Student: What is the target, and where does the binder sit?

Tutor: It is a two-component response regulator from Croceitalea, possibly just one domain. A nanobody is modelled against a helix bearing hydrophobic residues and lysines, and against the adjoining loop and strand. Nothing here is measured: all structures and effects on binding are computed predictions.

Student: The target sequence is: MKINKVYIIDDDLITQFGIKKLLSRVDPDCEVLQFENGKTALSGILADMEKDALPNVLFLDINMPIMDGWQFLEELVKLPIAQKLLINILTSSIDKYDQMKWKEYKMKSHHIIKYDNKPIYQIDIEQLLSVNIAS

The starting nanobody, numbered sequentially rather than by an antibody scheme, is: EVQLQESGGGLVQAGGSLRLSCAASGSSRTIAAAGWYRQAPGKQREVVAVIRNDGRARYVDSVKGRFTISRDNAKNTVYLQMNSLKPEDTAVYYCNVDIDGRRGTDEWGKGTLVTVSS

Structure prediction before any mutation:
Amino acid sequence: MKINKVYIIDDDLITQFGIKKLLSRVDPDCEVLQFENGKTALSGILADMEKDALPNVLFLDINMPIMDGWQFLEELVKLPIAQKLLINILTSSIDKYDQMKWKEYKMKSHHIIKYDNKPIYQIDIEQLLSVNIAS
Amino acid sequence: EVQLQESGGGLVQAGGSLRLSCAASGSSRTIAAAGWYRQAPGKQREVVAVIRNDGRARYVDSVKGRFTISRDNAKNTVYLQMNSLKPEDTAVYYCNVDIDGRRGTDEWGKGTLVTVSS
Repeated sequence: MKINKVYIIDDDLITQFGIKKLLSRVDPDCEVLQFENGKTALSGILADMEKDALPNVLFLDINMPIMDGWQFLEELVKLPIAQKLLINILTSSIDKYDQMKWKEYKMKSHHIIKYDNKPIYQIDIEQLLSVNIAS
Repeated sequence: EVQLQESGGGLVQAGGSLRLSCAASGSSRTIAAAGWYRQAPGKQREVVAVIRNDGRARYVDSVKGRFTISRDNAKNTVYLQMNSLKPEDTAVYYCNVDIDGRRGTDEWGKGTLVTVSS
């Protein structure tokens, strides 16, 4: 997969720094934008829609202040975005509620929505980024 | 091109303290974020602490209350103060920095060895 732009949407500085570091190894030329809540990330999406410059990949934490990850995802799937985005949902728990919400959004959105647990060190970023979005 | 040099490691008894330094040179004078990692023998390199340019810091649970990350922007230097050291803190310690804020870097230094004896 060729990645042009990535959003990291997470209020955890360790996760932010870690993902950015892994991206520098895998694709040092991609643009990375960092957001610490869903509201600023949504504003970023709206601005990038107007520029025809949407991200290919989003790392989306659930537990964030102001607008959490489920609230952000609800607003995102309402937007008229024709291209498929790869959305990797990050959570610190394996509870049944979060798994049900993930499956709900997978079924009602054309975006590729994955679900991974924190800490991210158990996530193979290279494997995630090898997904062919165009398929 | 960021070049990183870690220093300050050594042999210390359990309960002791060490201060690690990481000098960043070769590019932008602004460090947007910095982190310390460690790698114990036979284990993966793991994050220990991160700090942003606004001074906010975060720590993994195993070092909270014992380690403090800090920075000196005038010197482009990042520090890790390690107190109440335990044998399980034995590792090679590496720093890494995010200079651009929009692009990461995968440059690593040689690290500095910390050995904590019981």

What does T105Q do?

Tutor: T105, in CDR3, hydrogen bonds through its backbone to target K21. The variant is predicted to bind worse, so the start remains the parent sequence, the best design so far. No reliable pose emerges to explain why.

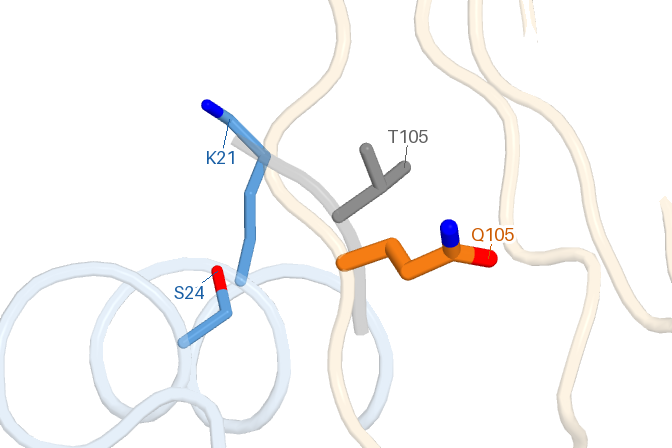
T105Q beside target K21 and S24, with the old side chain gray, the new one orange and target residues blue. The close-ups each come from a single predicted structure, whose polar contacts are dashed; some don't hold up in repeat predictions, and the text doesn't count them.

Student: What about R52Y+G104P?

Tutor: R52, in CDR2, rests against target L13 and forms a salt bridge with E36; G104, in CDR3, grazes target K20 and S24. The predicted effect is strongly positive, making this the parent sequence. Y52 keeps the target L13 contact and hydrogen bonds to the backbone of L13 and F17. P104 nestles among target L23, S24, P28, C30 and V32. Proline plausibly fills a hydrophobic patch while stiffening the loop, though this variant cannot divide the credit.

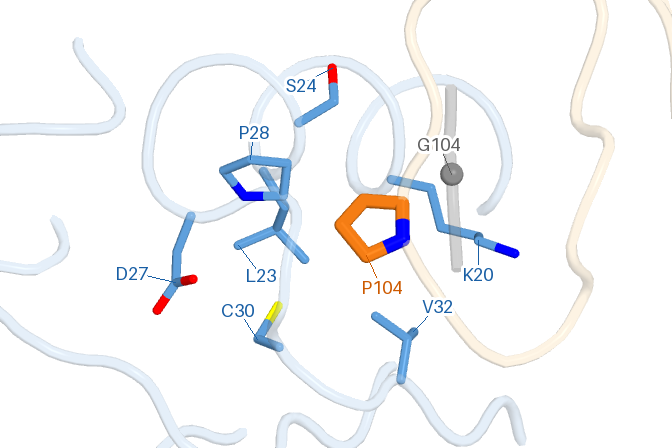
G104P with target L23, S24, P28, C30 and V32.

Student: And A33V+G35E+Y52N+R103Y?

Tutor: In CDR1, A33 lies against target F17 and G35 skims it. Y52 holds the target helix, and R103 brushes target K20 and P28 through C30. This variant is predicted to bind far worse and cannot be placed reliably. Burying glutamate beside an aromatic ring is one possible cause.

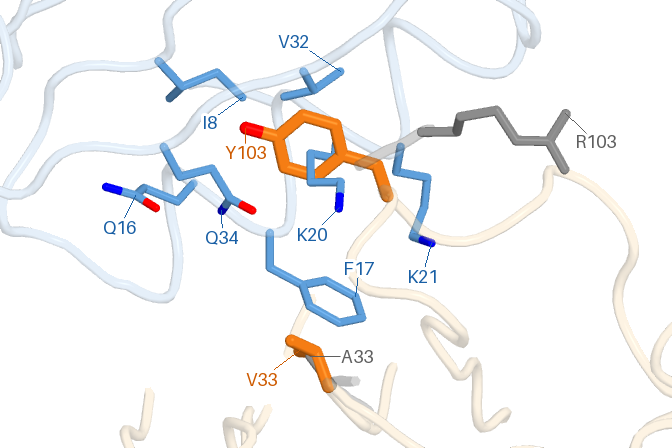
R103Y and A33V laid onto the parent pose, near target F17, K20 and V32.

Student: How does A33V+Y52G fare?

Tutor: Again, A33 meets target F17, while Y52 engages target L13 and F17. The predicted effect is negative. V33 preserves its contact, but G52 hardly reaches target L13, suggesting that the tyrosine's packing and hydrogen bonds are missed.

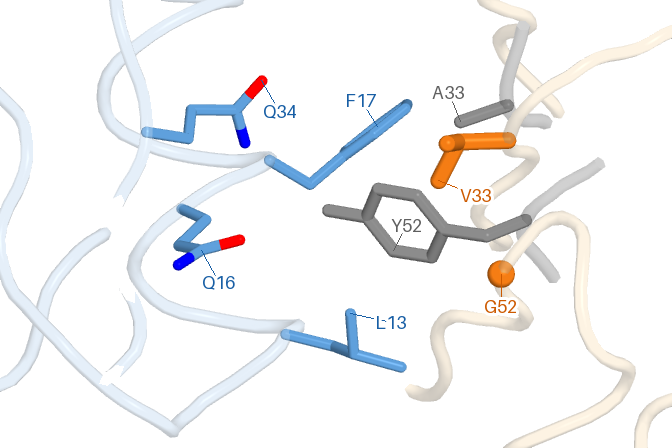
Y52G and A33V with target L13, Q16 and F17.

Student: What happens with A34V?

Tutor: A34, in CDR1, has only marginal contact with target F17. The variant is predicted to bind better and becomes the parent sequence. Valine's contact is just as marginal, but CDR3 gains interactions: the R103 backbone bonds to target K20, T105 to the backbone of target P28, and D106 pairs with target K21. The effect seems indirect, as local contacts don't explain it.

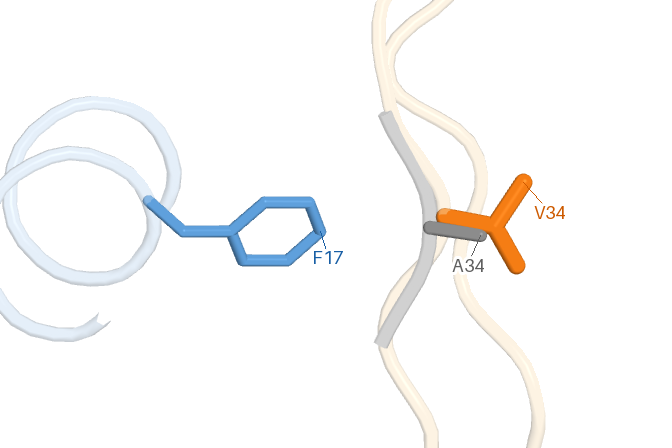
A34V beside target F17.

Student: And D100E+D106Y, in CDR3?

Tutor: The D100 backbone bonds to target K20, and D106 forms that salt bridge with target K21. Binding is predicted to be worse. E100 makes no lasting contact, while Y106 leans on target S24 and R25 and bonds to K21 through its own backbone. The binder's R102 also loses its backbone pairing with target V32. The new packing probably cannot repay the lost polar interactions.

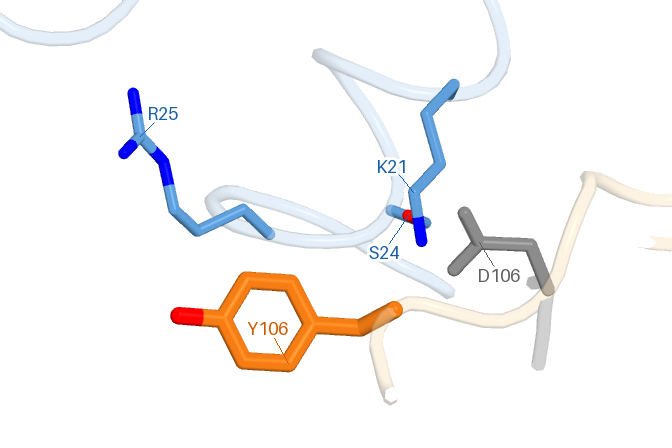
D106Y with target K21, S24 and R25, the old binder laid onto the new pose.

Student: What does Y52R+T105V do?

Tutor: Both old residues hydrogen bond to target backbone, Y52 at L13 and F17, and T105 at P28. The predicted effect is strongly negative. R52 regains the salt bridge to target E36, and the V105 backbone bonds to target K21, but CDR3 loses backbone bonds to target K20 and V32. Valine lacks threonine's hydroxyl, which may unsettle the loop; losing the tyrosine may also matter.

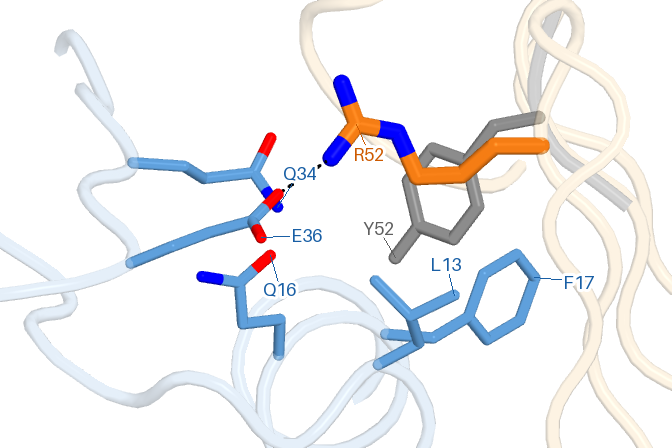
Y52R with target L13, F17 and E36.

Student: How about V34A+A57T+D98E+T105R?

Tutor: V34 grazes target F17, and A57, in CDR2, has no stable contact. In CDR3, D98 pairs with target K20 and T105 bonds to target P28. This variant is predicted to bind better and takes over as the parent sequence. E98 forms salt bridges with both target K20 and K21 and touches F17. R105 lies against target P28, pairs backbones with it and forms a salt bridge with target D29. A34 and T57 add no contacts, and some hydrogen bonds to target F17 and K20 disappear. Longer side chains reaching complementary charges are the likeliest explanation, though no substitution is isolated.

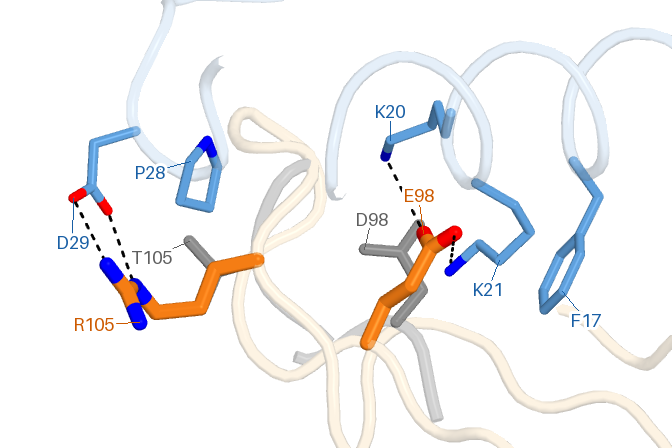
D98E and T105R with target F17, K20, K21, P28 and D29.

Student: What follows from A34T+Y52R+E98D+G101S?

Tutor: A34 skims target F17, Y52 bonds to target L13, E98 spans both target lysines, and the G101 backbone bonds to target K20. Here the predicted effect is negative. T34 and S101 behave like their predecessors, but D98 reaches only target K20, and R52 trades the hydrogen bond for a salt bridge with target E36. The shorter acid and missing tyrosine are both suspects.

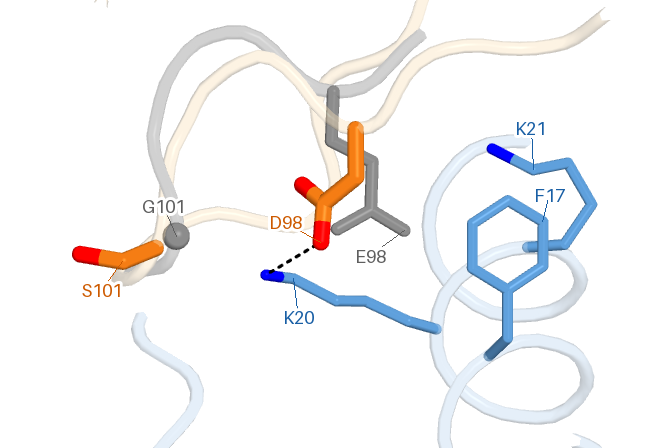
E98D and G101S with target F17, K20 and K21.

Student: And A34I+G35T+R103N+P104S?

Tutor: A34 and G35 lie at the edge of target F17, R103 touches target D29, and P104 occupies the patch around target L23. The variant is predicted to bind far worse, with no dependable pose. Removing proline's packing or crowding target F17 could each contribute.

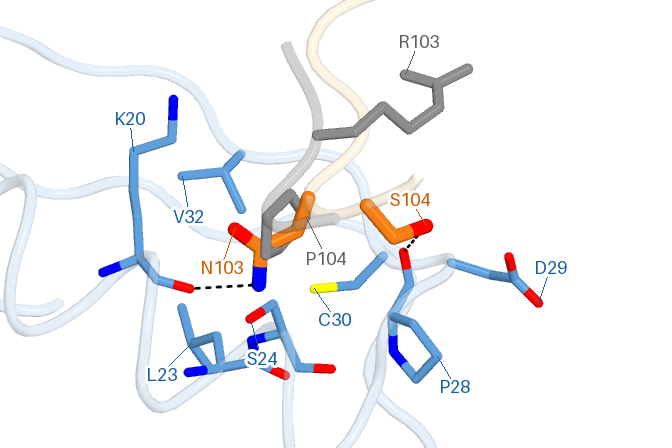
R103N and P104S with target L23, P28, D29 and V32.

Student: What about G35E+V50T+Y59L+N96T?

Tutor: G35 borders target F17, and V50 and N96 press against it, with N96 also bonding to target K21. Y59, in CDR2, brushes target I14. The predicted effect is large and negative, and the binder's placement is uncertain. Adding charge and polarity around target F17 may spoil its hydrophobic seat.

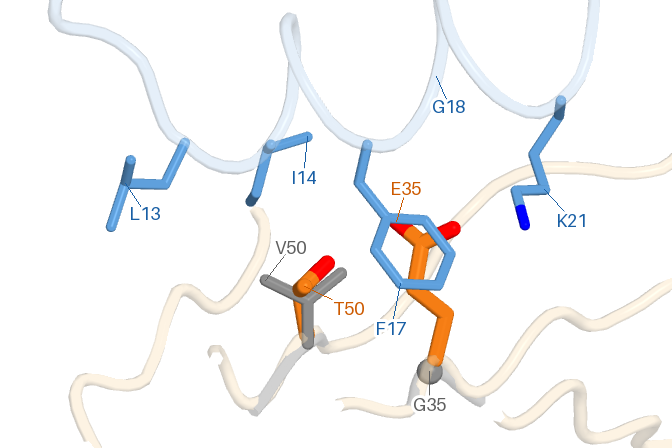
V50T and G35E laid onto the parent pose, near target L13, I14 and F17.

Student: What does Y52F do alone?

Tutor: Y52 rests on target L13 and bonds to its backbone. Predicted binding is essentially unchanged, so the parent sequence stays. F52 loses the hydrogen bond but contacts target L13 and F17, suggesting that the ring matters more than the hydroxyl.

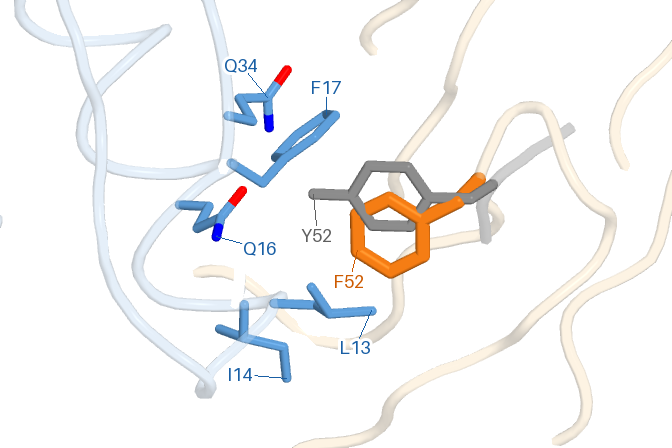
Y52F with target L13, I14, Q16 and F17.

Student: And G35A+V50W?

Tutor: G35 only just reaches target F17, while V50, in CDR2, sits against it. This pair is predicted to bind far worse. A35 now touches target F17, but W50 contacts target I14 instead, and the binder's framework Y37 loses hold of F17. The added bulk probably displaces the helix.

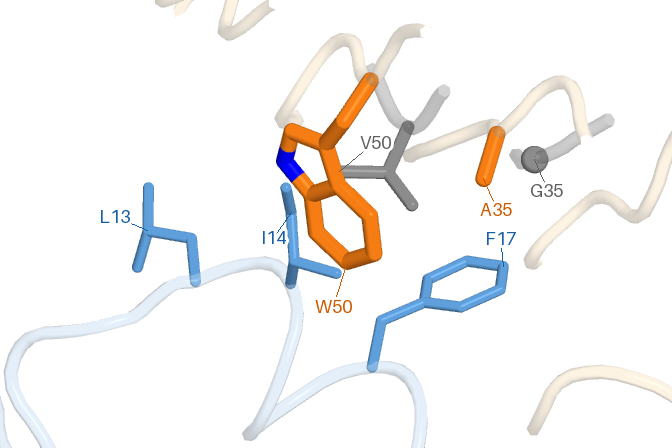
V50W and G35A with target L13, I14 and F17.

Student: How does G35Y fare?

Tutor: G35, having no side chain, scarcely contacts target F17. The predicted effect is strongly negative. No trustworthy pose results, but this single substitution supports the inference that glycine leaves room for the target's ring.

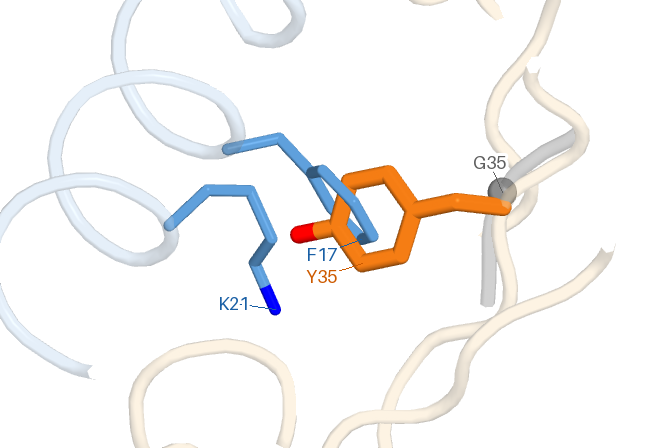
G35Y laid onto the parent pose, beside target F17 and K21.

Student: What about V50F+G101T?

Tutor: V50 supports target F17, and the G101 backbone bonds to target K20. Binding is predicted to be far worse. F50 contacts target I14 and F17, and T101 keeps the backbone bond. However, Y52 loses its bond to target L13, N96 its packing on target F17, and E98 its packing on target K20. An oversized residue 50 may push its neighbours away, although T101 could share the blame.

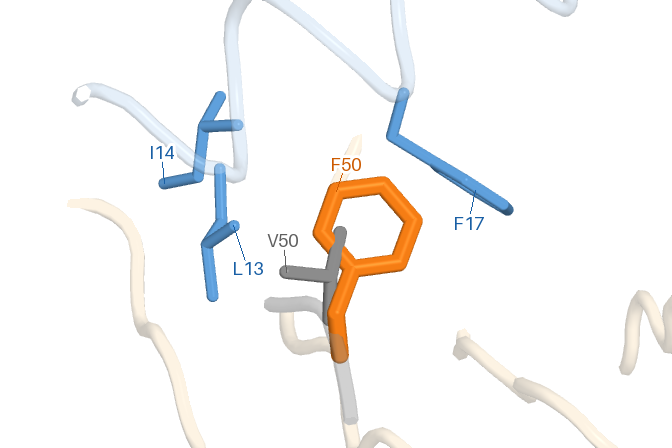
V50F with target L13, I14 and F17.

Student: And Y59H?

Tutor: Y59 makes glancing contact with target I14. The predicted effect is about neutral, and the parent sequence is kept. Histidine touches just as lightly, consistent with a peripheral position.

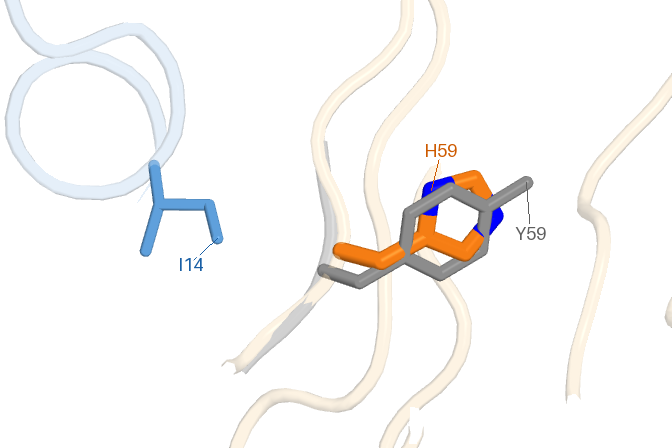
Y59H beside target I14.

Student: Which design is best overall?

Tutor: The one carrying R52Y+A57T+D98E+G104P+T105R, which is predicted to bind far better than the start, with a confidently modelled interface: EVQLQESGGGLVQAGGSLRLSCAASGSSRTIAAAGWYRQAPGKQREVVAVIYNDGRTRYVDSVKGRFTISRDNAKNTVYLQMNSLKPEDTAVYYCNVEIDGRRPRDEWGKGTLVTVSS

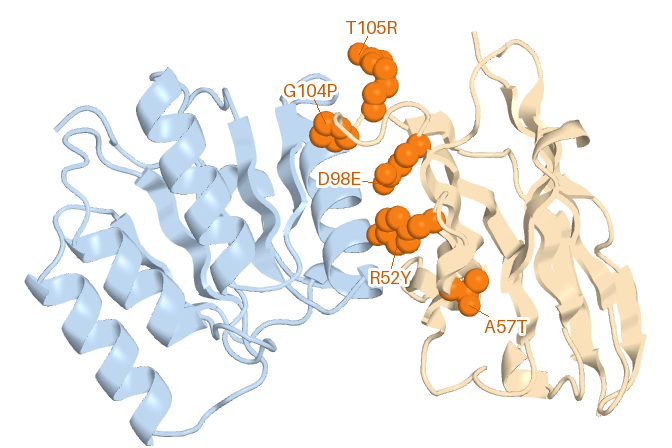
The final complex, with the target pale blue, the binder pale orange and side chains that differ from the start as orange spheres.

Student: So what does this target want from a binder?

Tutor: The predictions favor a snug seat for target F17, lined by binder A33, Y37, V50 and N96, with G35 leaving space. They favor an aromatic residue at binder position 52 against target L13, while binder V47 and R58, never varied, cover target I14.

In CDR3, they favor glutamate at 98 to reach target K20 and K21, aspartate at 106 for K21, proline at 104 in the patch around target L23, and arginine at 105 beside target D29, with R102 pairing backbones with target V32. Most of these preferences are inferred from combined substitutions.

They disfavor bulk at binder position 35 most clearly. Charge there, large aromatics at 50, and losing the ring at 52 or the proline at 104 also appear only in variants predicted to bind worse.